User: My target is a YbjN domain-containing protein from Mycobacteriaceae: MNELIEDYLRNRGVRYFRGHHDDEFFYFVDFLVGAYRGRLNVHLEVRGARHDAVRVSISPDRFYPAEQRDQLTGLAARWNAGTPCVDALVFDSSDPALVGVGARASRRPGDLAGVTDFVDRAVESSIELFGLMKSATLPDPQARAGLRDAG

The starting design is a 75-residue minibinder: SKEEKFRKVMDQLFEAYDNGEDIDEVLKFIKKNLDKKIVKEVEKIVEKYEDNEDAIRAIFKLIMRAFFKMMFKAD

Predicted starting complex, target first:
């Protein structure tokens, strides 16, 4: 599995960091989808007794005001209730005024094509998830305009 | 927050590796931003590795692992 992950990362042309031991890979993914630009922090971890499982953990470079925690948690619950490629997560920060978000998945991909499909889909799905979270926390101009018109 | 300081250090480590910067400059930046406990672990890595790139890679792994542990809490 470790060799398959290294082949995947080399094929992507990303610079990655790996421990001495080991079963973990860390790297960044820069992205631009429409107007949504950002960077993902990515952790790939080989797991299982046979070293045949891969866990992907992904976090964007964005924290949210703690006031938005319930909104983000609700969105994460709706996302997870579907059949997502990645599970949505909402975390407390060491700063009580902030919350963080993340995405996580595990698979046993079997070969390089499987690793490529799994990790690429996890990254793409994470960008979609984090884009929804960003949009859900923006002020709604139409809702504000509707309130004024109703009054 | 601690998470934001770790992320800032990760950005600087990535730039230092990209630009071939000396490990001593990276260490100065880490000392300014992270607590003494992490600094001591980083100093052990610097003493252990003679190759500058290997040292930066090991430090980056240490910092990234701490960041993910703090964010995801469970592992």
């Amino acid at each position: 599995m470790n060799e398959l992950i290294e082949d995947y990362l080399r094929n992507r042309g990303v610079r990655y960091f790996r421990g001495h031991h080991d079963d973990e890979f860390f790297y960044f993914v820069d992205f631009l989808v429409g107007a949504y630009r950002g960077r993902l922090n990515v952790h790939l971890e080989v797991r299982g007794a046979r070293h045949d499982a891969v866990r992907v953990s992904i976090s964007p470079d964005r924290f949210y005001p703690a006031e938005q925690r319930d909104q983000l948690t609700g969105l994460a619950a709706r996302w997870n209730a579907g059949t997502p490629c990645v599970d949505a997560l909402v975390f407390d920060s060491s700063d009580p005024a902030l919350v963080g978000v993340g995405a996580r998945a595990s698979r046993r991909p079997g070969d390089l094509a499987g690793v490529t499909d799994f990790v690429d889909r996890a990254v793409e799905s994470s960008i979609e998830l984090f884009g929804l979270m960003k949009s859900a926390t923006l002020p709604d101009p139409q809702a504000r305009a509707g309130l004024r018109d109703a009054g | 927050s601690k998470e934001e300081k770790f992320r800032k250090v990760m950005d600087q480590l990535f730039e230092a590796y990209d630009n071939g910067e000396d490990i001593d400059e990276v260490l100065k930046f880490i000392k300014k931003n992270l607590d003494k406990k992490i600094v001591k672990e980083v100093e052990k890595i610097v003493e252990k590795y003679e190759d500058n790139e290997d040292a930066i890679r090991a430090i980056f792994k240490l910092i990234m692992r701490a960041f993910f542990k703090m964010m995801f809490k469970a592992d």

How does it sit on the target?

Reply: The structures and binding effects here are all computed, not measured, and may be mistaken. Two binder helices lie across the target's strands and neighbouring loops. On helix 4, Phe60, Met64, Phe68 and Phe72 cover a largely aromatic surface that includes target Phe17, Phe26, Phe28 and Phe91. On helix 1, Met10 and Phe14 meet target Phe28, while Glu3 hydrogen-bonds to target Ser93 and Ser94. Binder Asp11, Asp18, Lys61 and Arg65 form salt bridges with target Arg39, Arg15, Asp22 and Glu24, respectively.

User: Call the best design so far the parent. Does the binder mutant p.Lys61Ala lose affinity?

Reply: No, it gains predicted affinity and becomes the parent. Lys61, on helix 4, touches target Gly19 and pairs with Asp22, whereas alanine rests against target Arg18. That salt bridge may be worth less than the cost of holding a long, charged side chain against this loop.

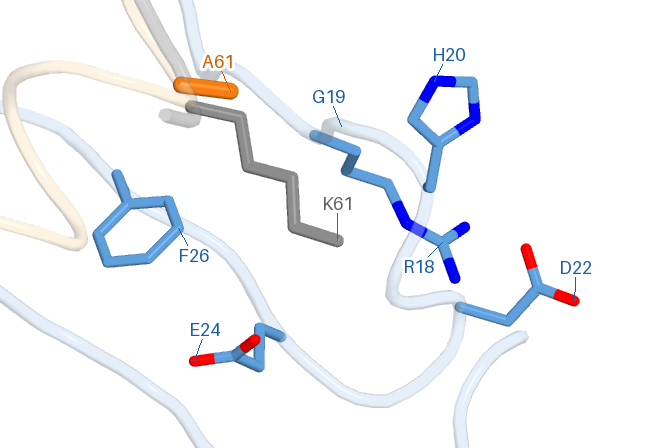
The p.Lys61Ala site, with the old side chain gray, the new one orange, and target residues including Arg18, Gly19 and Asp22 blue. Throughout, dashed lines are the polar contacts of just the one model drawn; the text counts only contacts that most of the models share.

User: If we make p.Ser1Asn/p.Phe14Met/p.Met64Pro, do we lose affinity?

Reply: Yes, predicted affinity falls, so the parent stays. Asn1 adds a hydrogen bond to target Ser93, but binder positions 14 and 64 both let go of target Phe28. Proline also lacks the backbone NH needed within helix 4. Either problem could contribute, and this mutant cannot separate them.

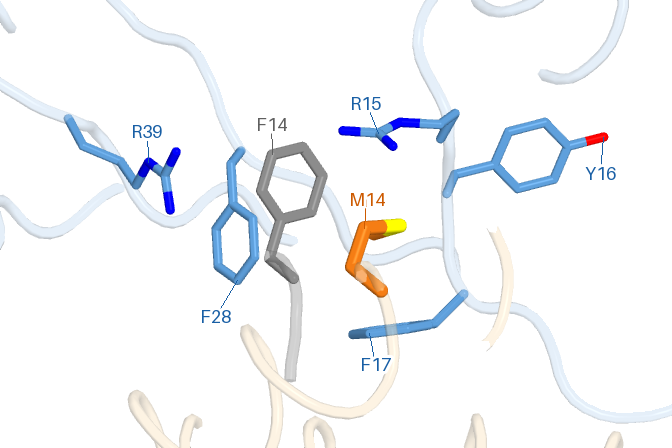
The p.Phe14Met site with target Arg15, Tyr16, Phe17 and Phe28.

User: Is it correct that p.Glu3Arg/p.Arg7Leu/p.Arg57Pro outperforms the parent?

Reply: No, it is predicted to underperform badly, with no reliable placement on the target. In the parent, Glu3 hydrogen-bonds to target Ser94, Arg7 meets target Asp61, and Arg57 meets target Phe17. Charge reversal at position 3 and proline in helix 4 are plausible causes, though neither is isolated.

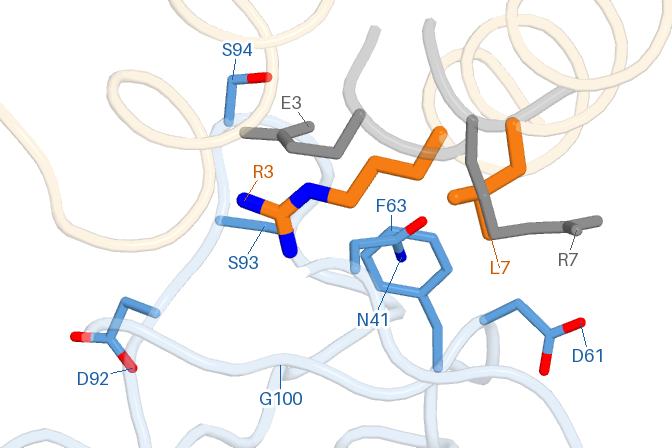
The p.Glu3Arg/p.Arg7Leu sites with target Asp61, Phe63, Ser93 and Ser94.

User: Does p.Glu4Lys/p.Phe68Tyr tighten or loosen the modelled complex?

Reply: It loosens the modelled complex greatly. Lys4 gives up glutamate's contacts with target Phe63 and Leu98. Tyr68 stays in phenylalanine's site and adds hydrogen bonds to the backbone of target Asn41, Val42 and His43, yet binder Met10 and Met64 both lose target Phe28. Accommodating the hydroxyl may disturb the surrounding packing, although Lys4 could share the blame.

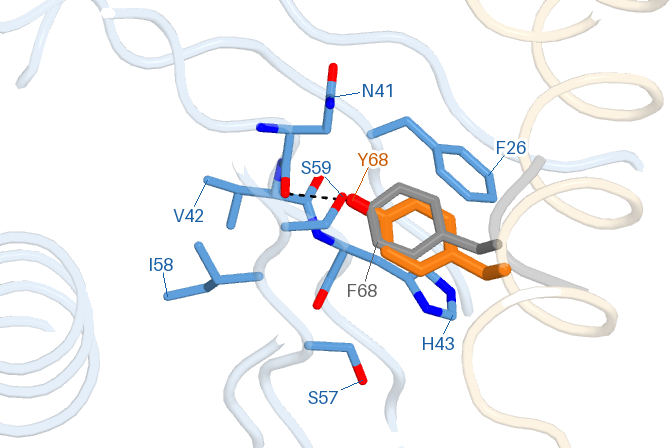
The p.Phe68Tyr site with target Phe26, Asn41, Val42 and His43.

User: True or false: p.Glu3Ser/p.Arg7His/p.Phe68Gln binds less tightly than the parent.

Reply: True, predicted binding is far weaker, and no dependable complex emerges. Serine may be too short to replace Glu3's hydrogen bonds to target Ser94, and glutamine puts a polar amide where Phe68's ring lies against target Phe26 and His43. Their shares, and that of His7, are unknown.

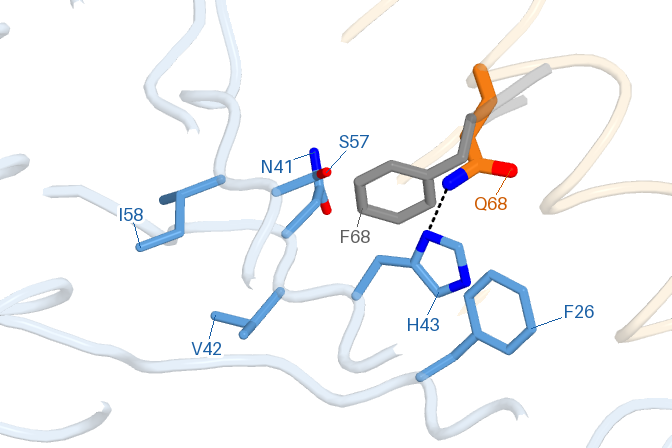
The p.Phe68Gln site with target Phe26, His43 and Ser57.

User: Does the p.Phe68Tyr/p.Phe72Met mutant lose affinity?

Reply: Yes, the predicted loss is large, and the binder's position becomes uncertain. The parent's two rings sit a helical turn apart, with Phe72 against target Ser57, Leu89, Phe91 and Arg104. Both mutants carrying Tyr68 fare very poorly, which suggests the hydroxyl is unwelcome, though losing the ring at 72 may also hurt.

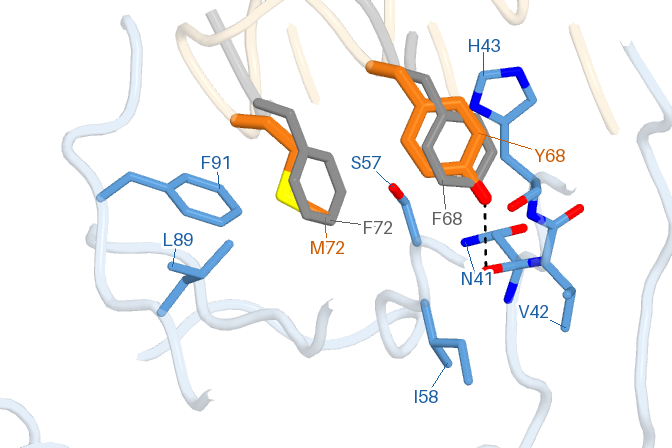
The p.Phe68Tyr/p.Phe72Met sites with target His43, Ser57, Leu89 and Phe91.

User: If we make p.Asp18Trp, do we lose affinity?

Reply: Yes, computed affinity falls. Asp18, on helix 1, pairs with target Arg15, while tryptophan finds no lasting partner. Binder Met10 also loses target Phe28 and Asn41. As a single mutation, this suggests that the charge pair helps seat the helix in a way that bulk cannot.

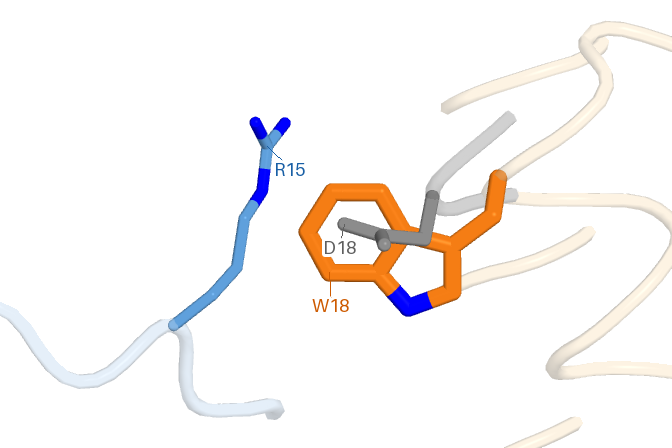
The p.Asp18Trp site with target Arg15.

User: Is it correct that p.Phe14Tyr/p.Phe60Tyr/p.Phe68Asp outperforms the parent?

Reply: No, it is predicted to bind far worse, without a trustworthy bound arrangement. Binder Phe14 and Phe60 both lie against target Phe17 and Phe28, and each now carries a hydroxyl. Asp68 replaces a well-packed ring with a charge. Stripping water from these polar groups is probably costly.

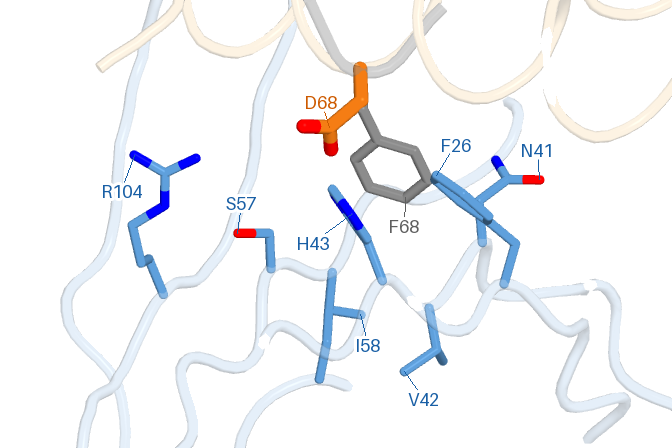
The p.Phe68Asp site with target Phe26, Asn41 and His43.

User: Does p.Arg65Lys/p.Asp75Asn tighten or loosen the complex?

Reply: Neither; modelled binding is about the same, so the parent stays. Lys65 preserves arginine's salt bridge to target Glu24 and its contact with Phe26. At the binder's tail, Asn75 gives up the parent's salt bridge to target Arg104 and only grazes the surface, suggesting that this pair matters little.

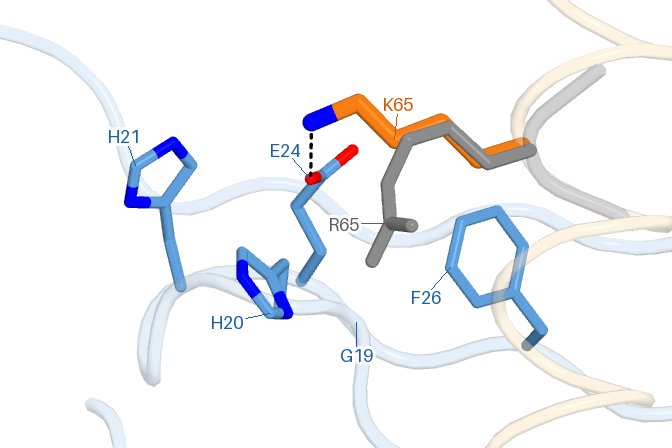
The p.Arg65Lys site with target Glu24 and Phe26.

User: True or false: p.Arg7Leu/p.Ala58Lys/p.Phe60Ile binds less tightly than the parent.

Reply: False; it is predicted to bind much more tightly, and all three mutations enter the parent. Leu7 keeps arginine's contact with target Asp61 and adds Phe63, a natural hydrophobic partner. Lys58 brushes target Arg18 and Gly19, where alanine has no stable contact. Ile60 keeps target Phe17 but releases Phe28. A better fit of both helices is plausible, but the contacts do not fully explain so large a gain or single out one mutation.

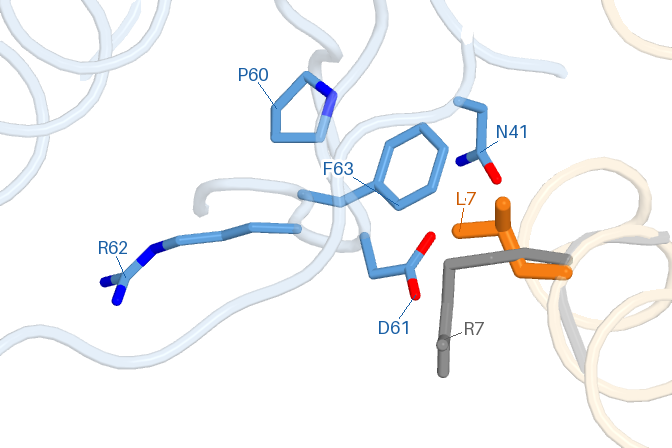
The p.Arg7Leu site with target Asp61 and Phe63.

User: Does the p.Glu3Asp/p.Arg65Gln mutant lose affinity?

Reply: Yes, predicted affinity is lost. Asp3 still hydrogen-bonds to the target's Ser94 loop, but binder Lys2 loses its backbone bond there, and binder Glu4 and Met71 leave target Phe63. Gln65 reduces the salt bridge with target Glu24 to a hydrogen bond. The shorter acid, the missing charge or both may be responsible.

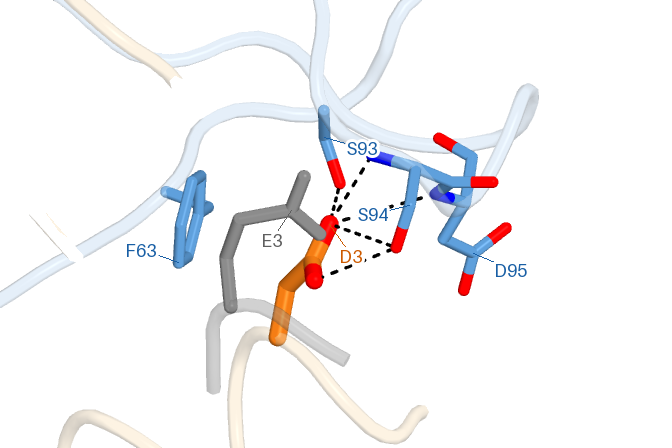
The p.Glu3Asp site with target Phe63, Ser93, Ser94 and Asp95.

User: If we make p.Leu7Tyr/p.Tyr17Lys/p.Lys58Tyr, do we lose affinity?

Reply: Yes, affinity is expected to fall. Tyr7 adds a hydrogen bond to the backbone of target Pro60, and Tyr58 settles against target Gly19 and His20. However, Lys17 loses tyrosine's contact with target Phe17 and brings a like charge near Arg15, while binder Asp11 loses its salt bridge to target Arg39. These losses seem to outweigh the additions.

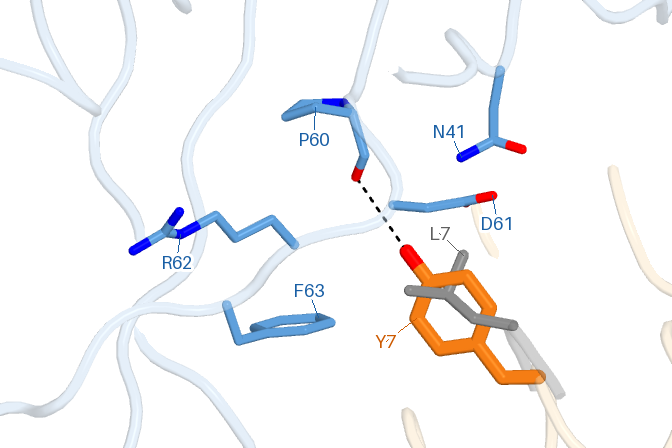
The p.Leu7Tyr site with target Pro60, Asp61 and Phe63.

User: Is it correct that p.Met10Arg/p.Asn52Phe outperforms the parent?

Reply: Correct; it is predicted to bind better, and both mutations carry forward. Arg10 keeps methionine's contact with target Phe28, hydrogen-bonds to Asn41 and forms a salt bridge with Asp61, despite the nearby positive charge of target Arg39. Its long chain can pack while its tip finds polar partners. Binder position 52 has no lasting target contact before or after, so Arg10 is the likelier contributor, though it is not tested alone.

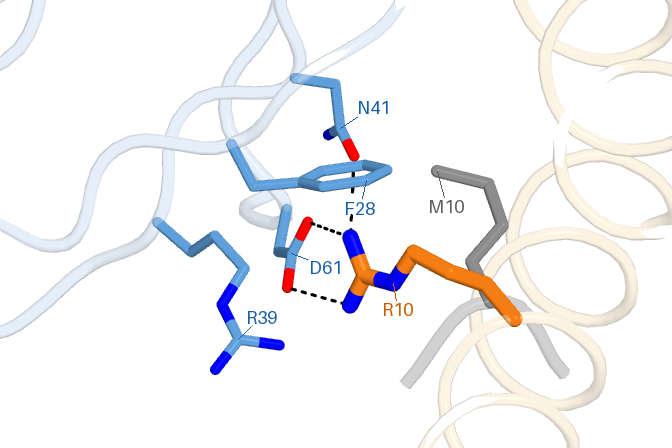
The p.Met10Arg site with target Phe28, Arg39, Asn41 and Asp61.

User: Does p.Ile60Lys tighten or loosen the complex?

Reply: It loosens the modelled complex sharply. Lysine still touches target Phe17, as isoleucine does, but binder Tyr17 and Asp18 both lose target Arg15. A charge beside this aromatic patch is probably poorly solvated and may unsettle the neighbouring helix.

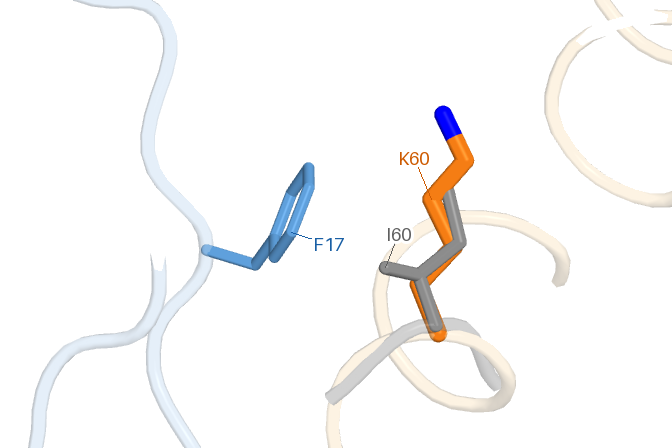
The p.Ile60Lys site with target Phe17.

User: True or false: p.Glu4Gln binds less tightly than the parent.

Reply: False; predicted binding is roughly equal, and the parent stays. Both side chains lean on target Phe63 from the start of helix 1, so the negative charge appears dispensable.

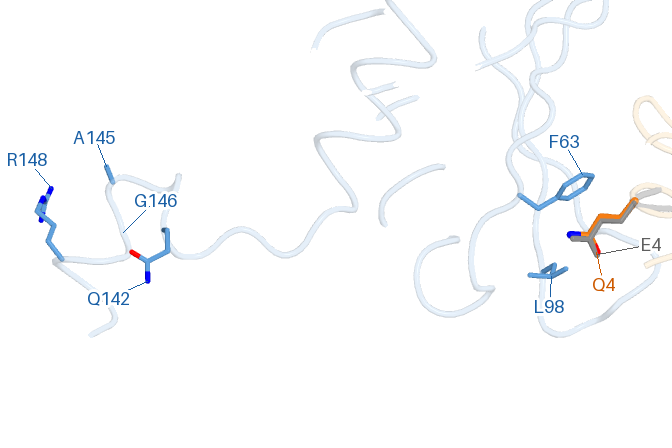
The p.Glu4Gln site with target Phe63 and Leu98.

User: Does the p.Tyr17His mutant lose affinity?

Reply: No, predicted affinity is preserved, though the parent keeps tyrosine. Tyr17 rests against target Arg15, and histidine hydrogen-bonds to it instead, apparently an even trade.

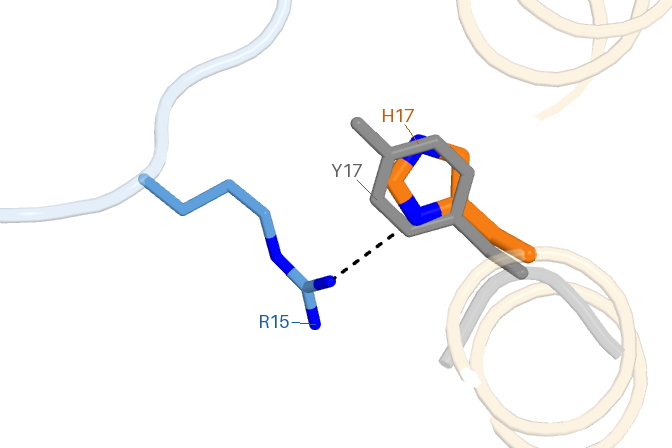
The p.Tyr17His site with target Arg15.

User: If we make p.Arg65Val, do we lose affinity?

Reply: Yes, computed affinity falls. Valine still touches target Phe26 but cannot pair with Glu24, and binder Ala61 loses its contact with target Phe26. With the Lys65 mutant holding level and the Gln65 mutant falling behind, this points to a preference for a long, positive side chain.

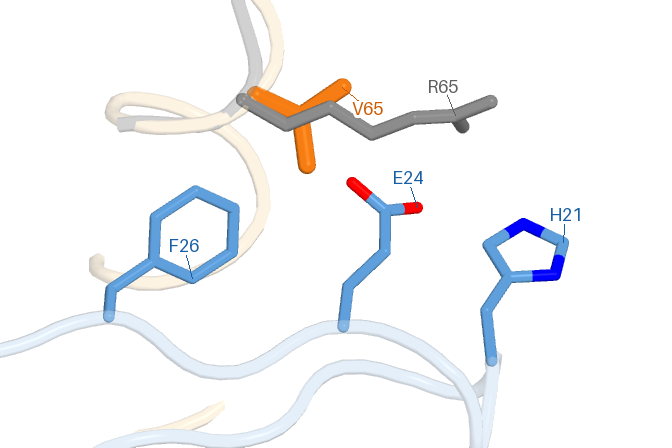
The p.Arg65Val site with target His21, Glu24 and Phe26.

User: Is it correct that p.Glu4Gln/p.Arg65Lys/p.Met71Ala outperforms the parent?

Reply: No, predicted binding is on par, so it is not adopted. Gln4 keeps target Phe63, and Lys65 keeps the bridge to target Glu24. Ala71 retains target Phe91 but loses methionine's reach to Phe63 and Gly100, suggesting that bulk is optional there.

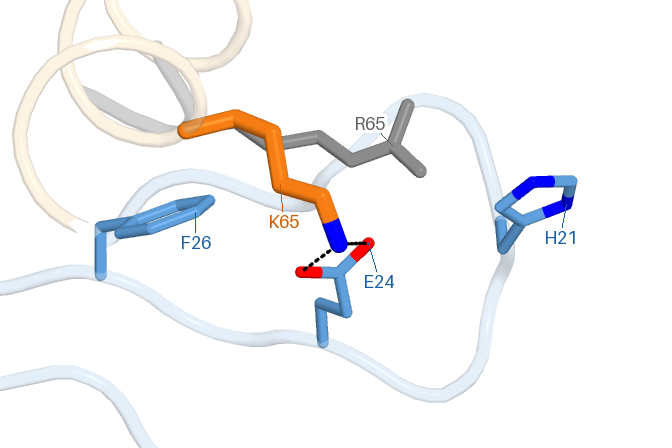
The p.Arg65Lys site with target His21, Glu24 and Phe26.

User: Does p.Phe72Trp tighten or loosen the complex?

Reply: Neither; modelled binding is essentially unchanged, and Phe72 stays. Tryptophan keeps target Ser57, Leu89, Phe91 and Arg104, reaches Gly102 and Ala103, and hydrogen-bonds to Ser59. The site seems to have room for a larger ring, but the extra contacts bring no evident benefit.

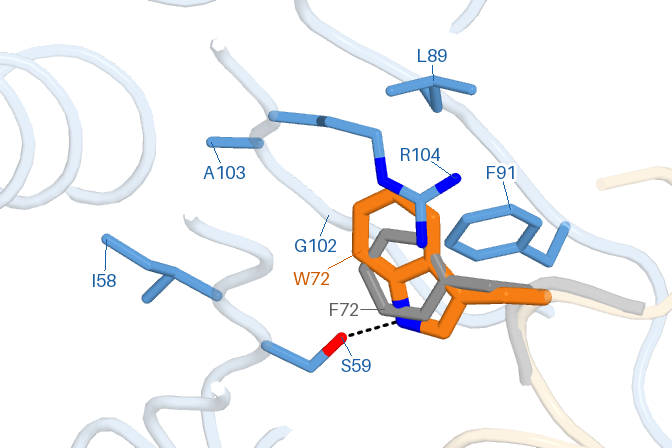
The p.Phe72Trp site with target Ser59, Leu89, Phe91 and Arg104.

User: Which design is best overall?

Reply: It is p.Arg7Leu/p.Met10Arg/p.Asn52Phe/p.Ala58Lys/p.Phe60Ile/p.Lys61Ala, which has a confidently modelled interface and far better predicted binding than the start. Its sequence is: SKEEKFLKVRDQLFEAYDNGEDIDEVLKFIKKNLDKKIVKEVEKIVEKYEDFEDAIRKIIALIMRAFFKMMFKAD

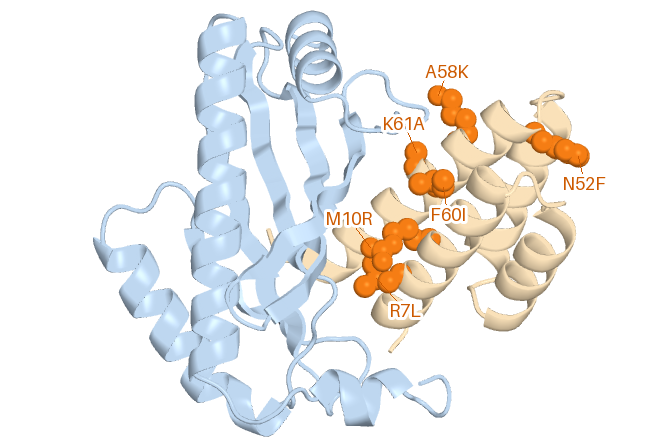
The whole final complex, with the target pale blue, the binder pale orange, and side chains that differ from the start as orange spheres.

User: What does this target want from a binder?

Reply: The predictions favor a nonpolar binder face against the target's aromatic surface: Phe14, Ile60 and Met64 around target Phe17, Phe26 and Phe28, Phe68 beside target His43, and phenylalanine or tryptophan at 72 against target Leu89 and Phe91. Every mutant replacing Phe68 fares far worse, though each carries other mutations. Alanine is favored over lysine at binder position 61, and Leu7 and Lys58 are favored as a set with Ile60.

Around that face, they favor matched charges: binder Arg10 with target Asp61, Asp11 with target Arg39, Asp18 with target Arg15, and arginine or lysine at 65 with target Glu24. Binder Glu3 appears worth keeping for the target's Ser94 loop, while Gln4, His17, Ala71 and Asn75 are tolerated in the binder.

They argue against lysine at 60, polar groups at 68, prolines within helix 4, and losing the charge at 18 or 65. Added hydrogen bonds or bulk do not by themselves guarantee better predicted binding.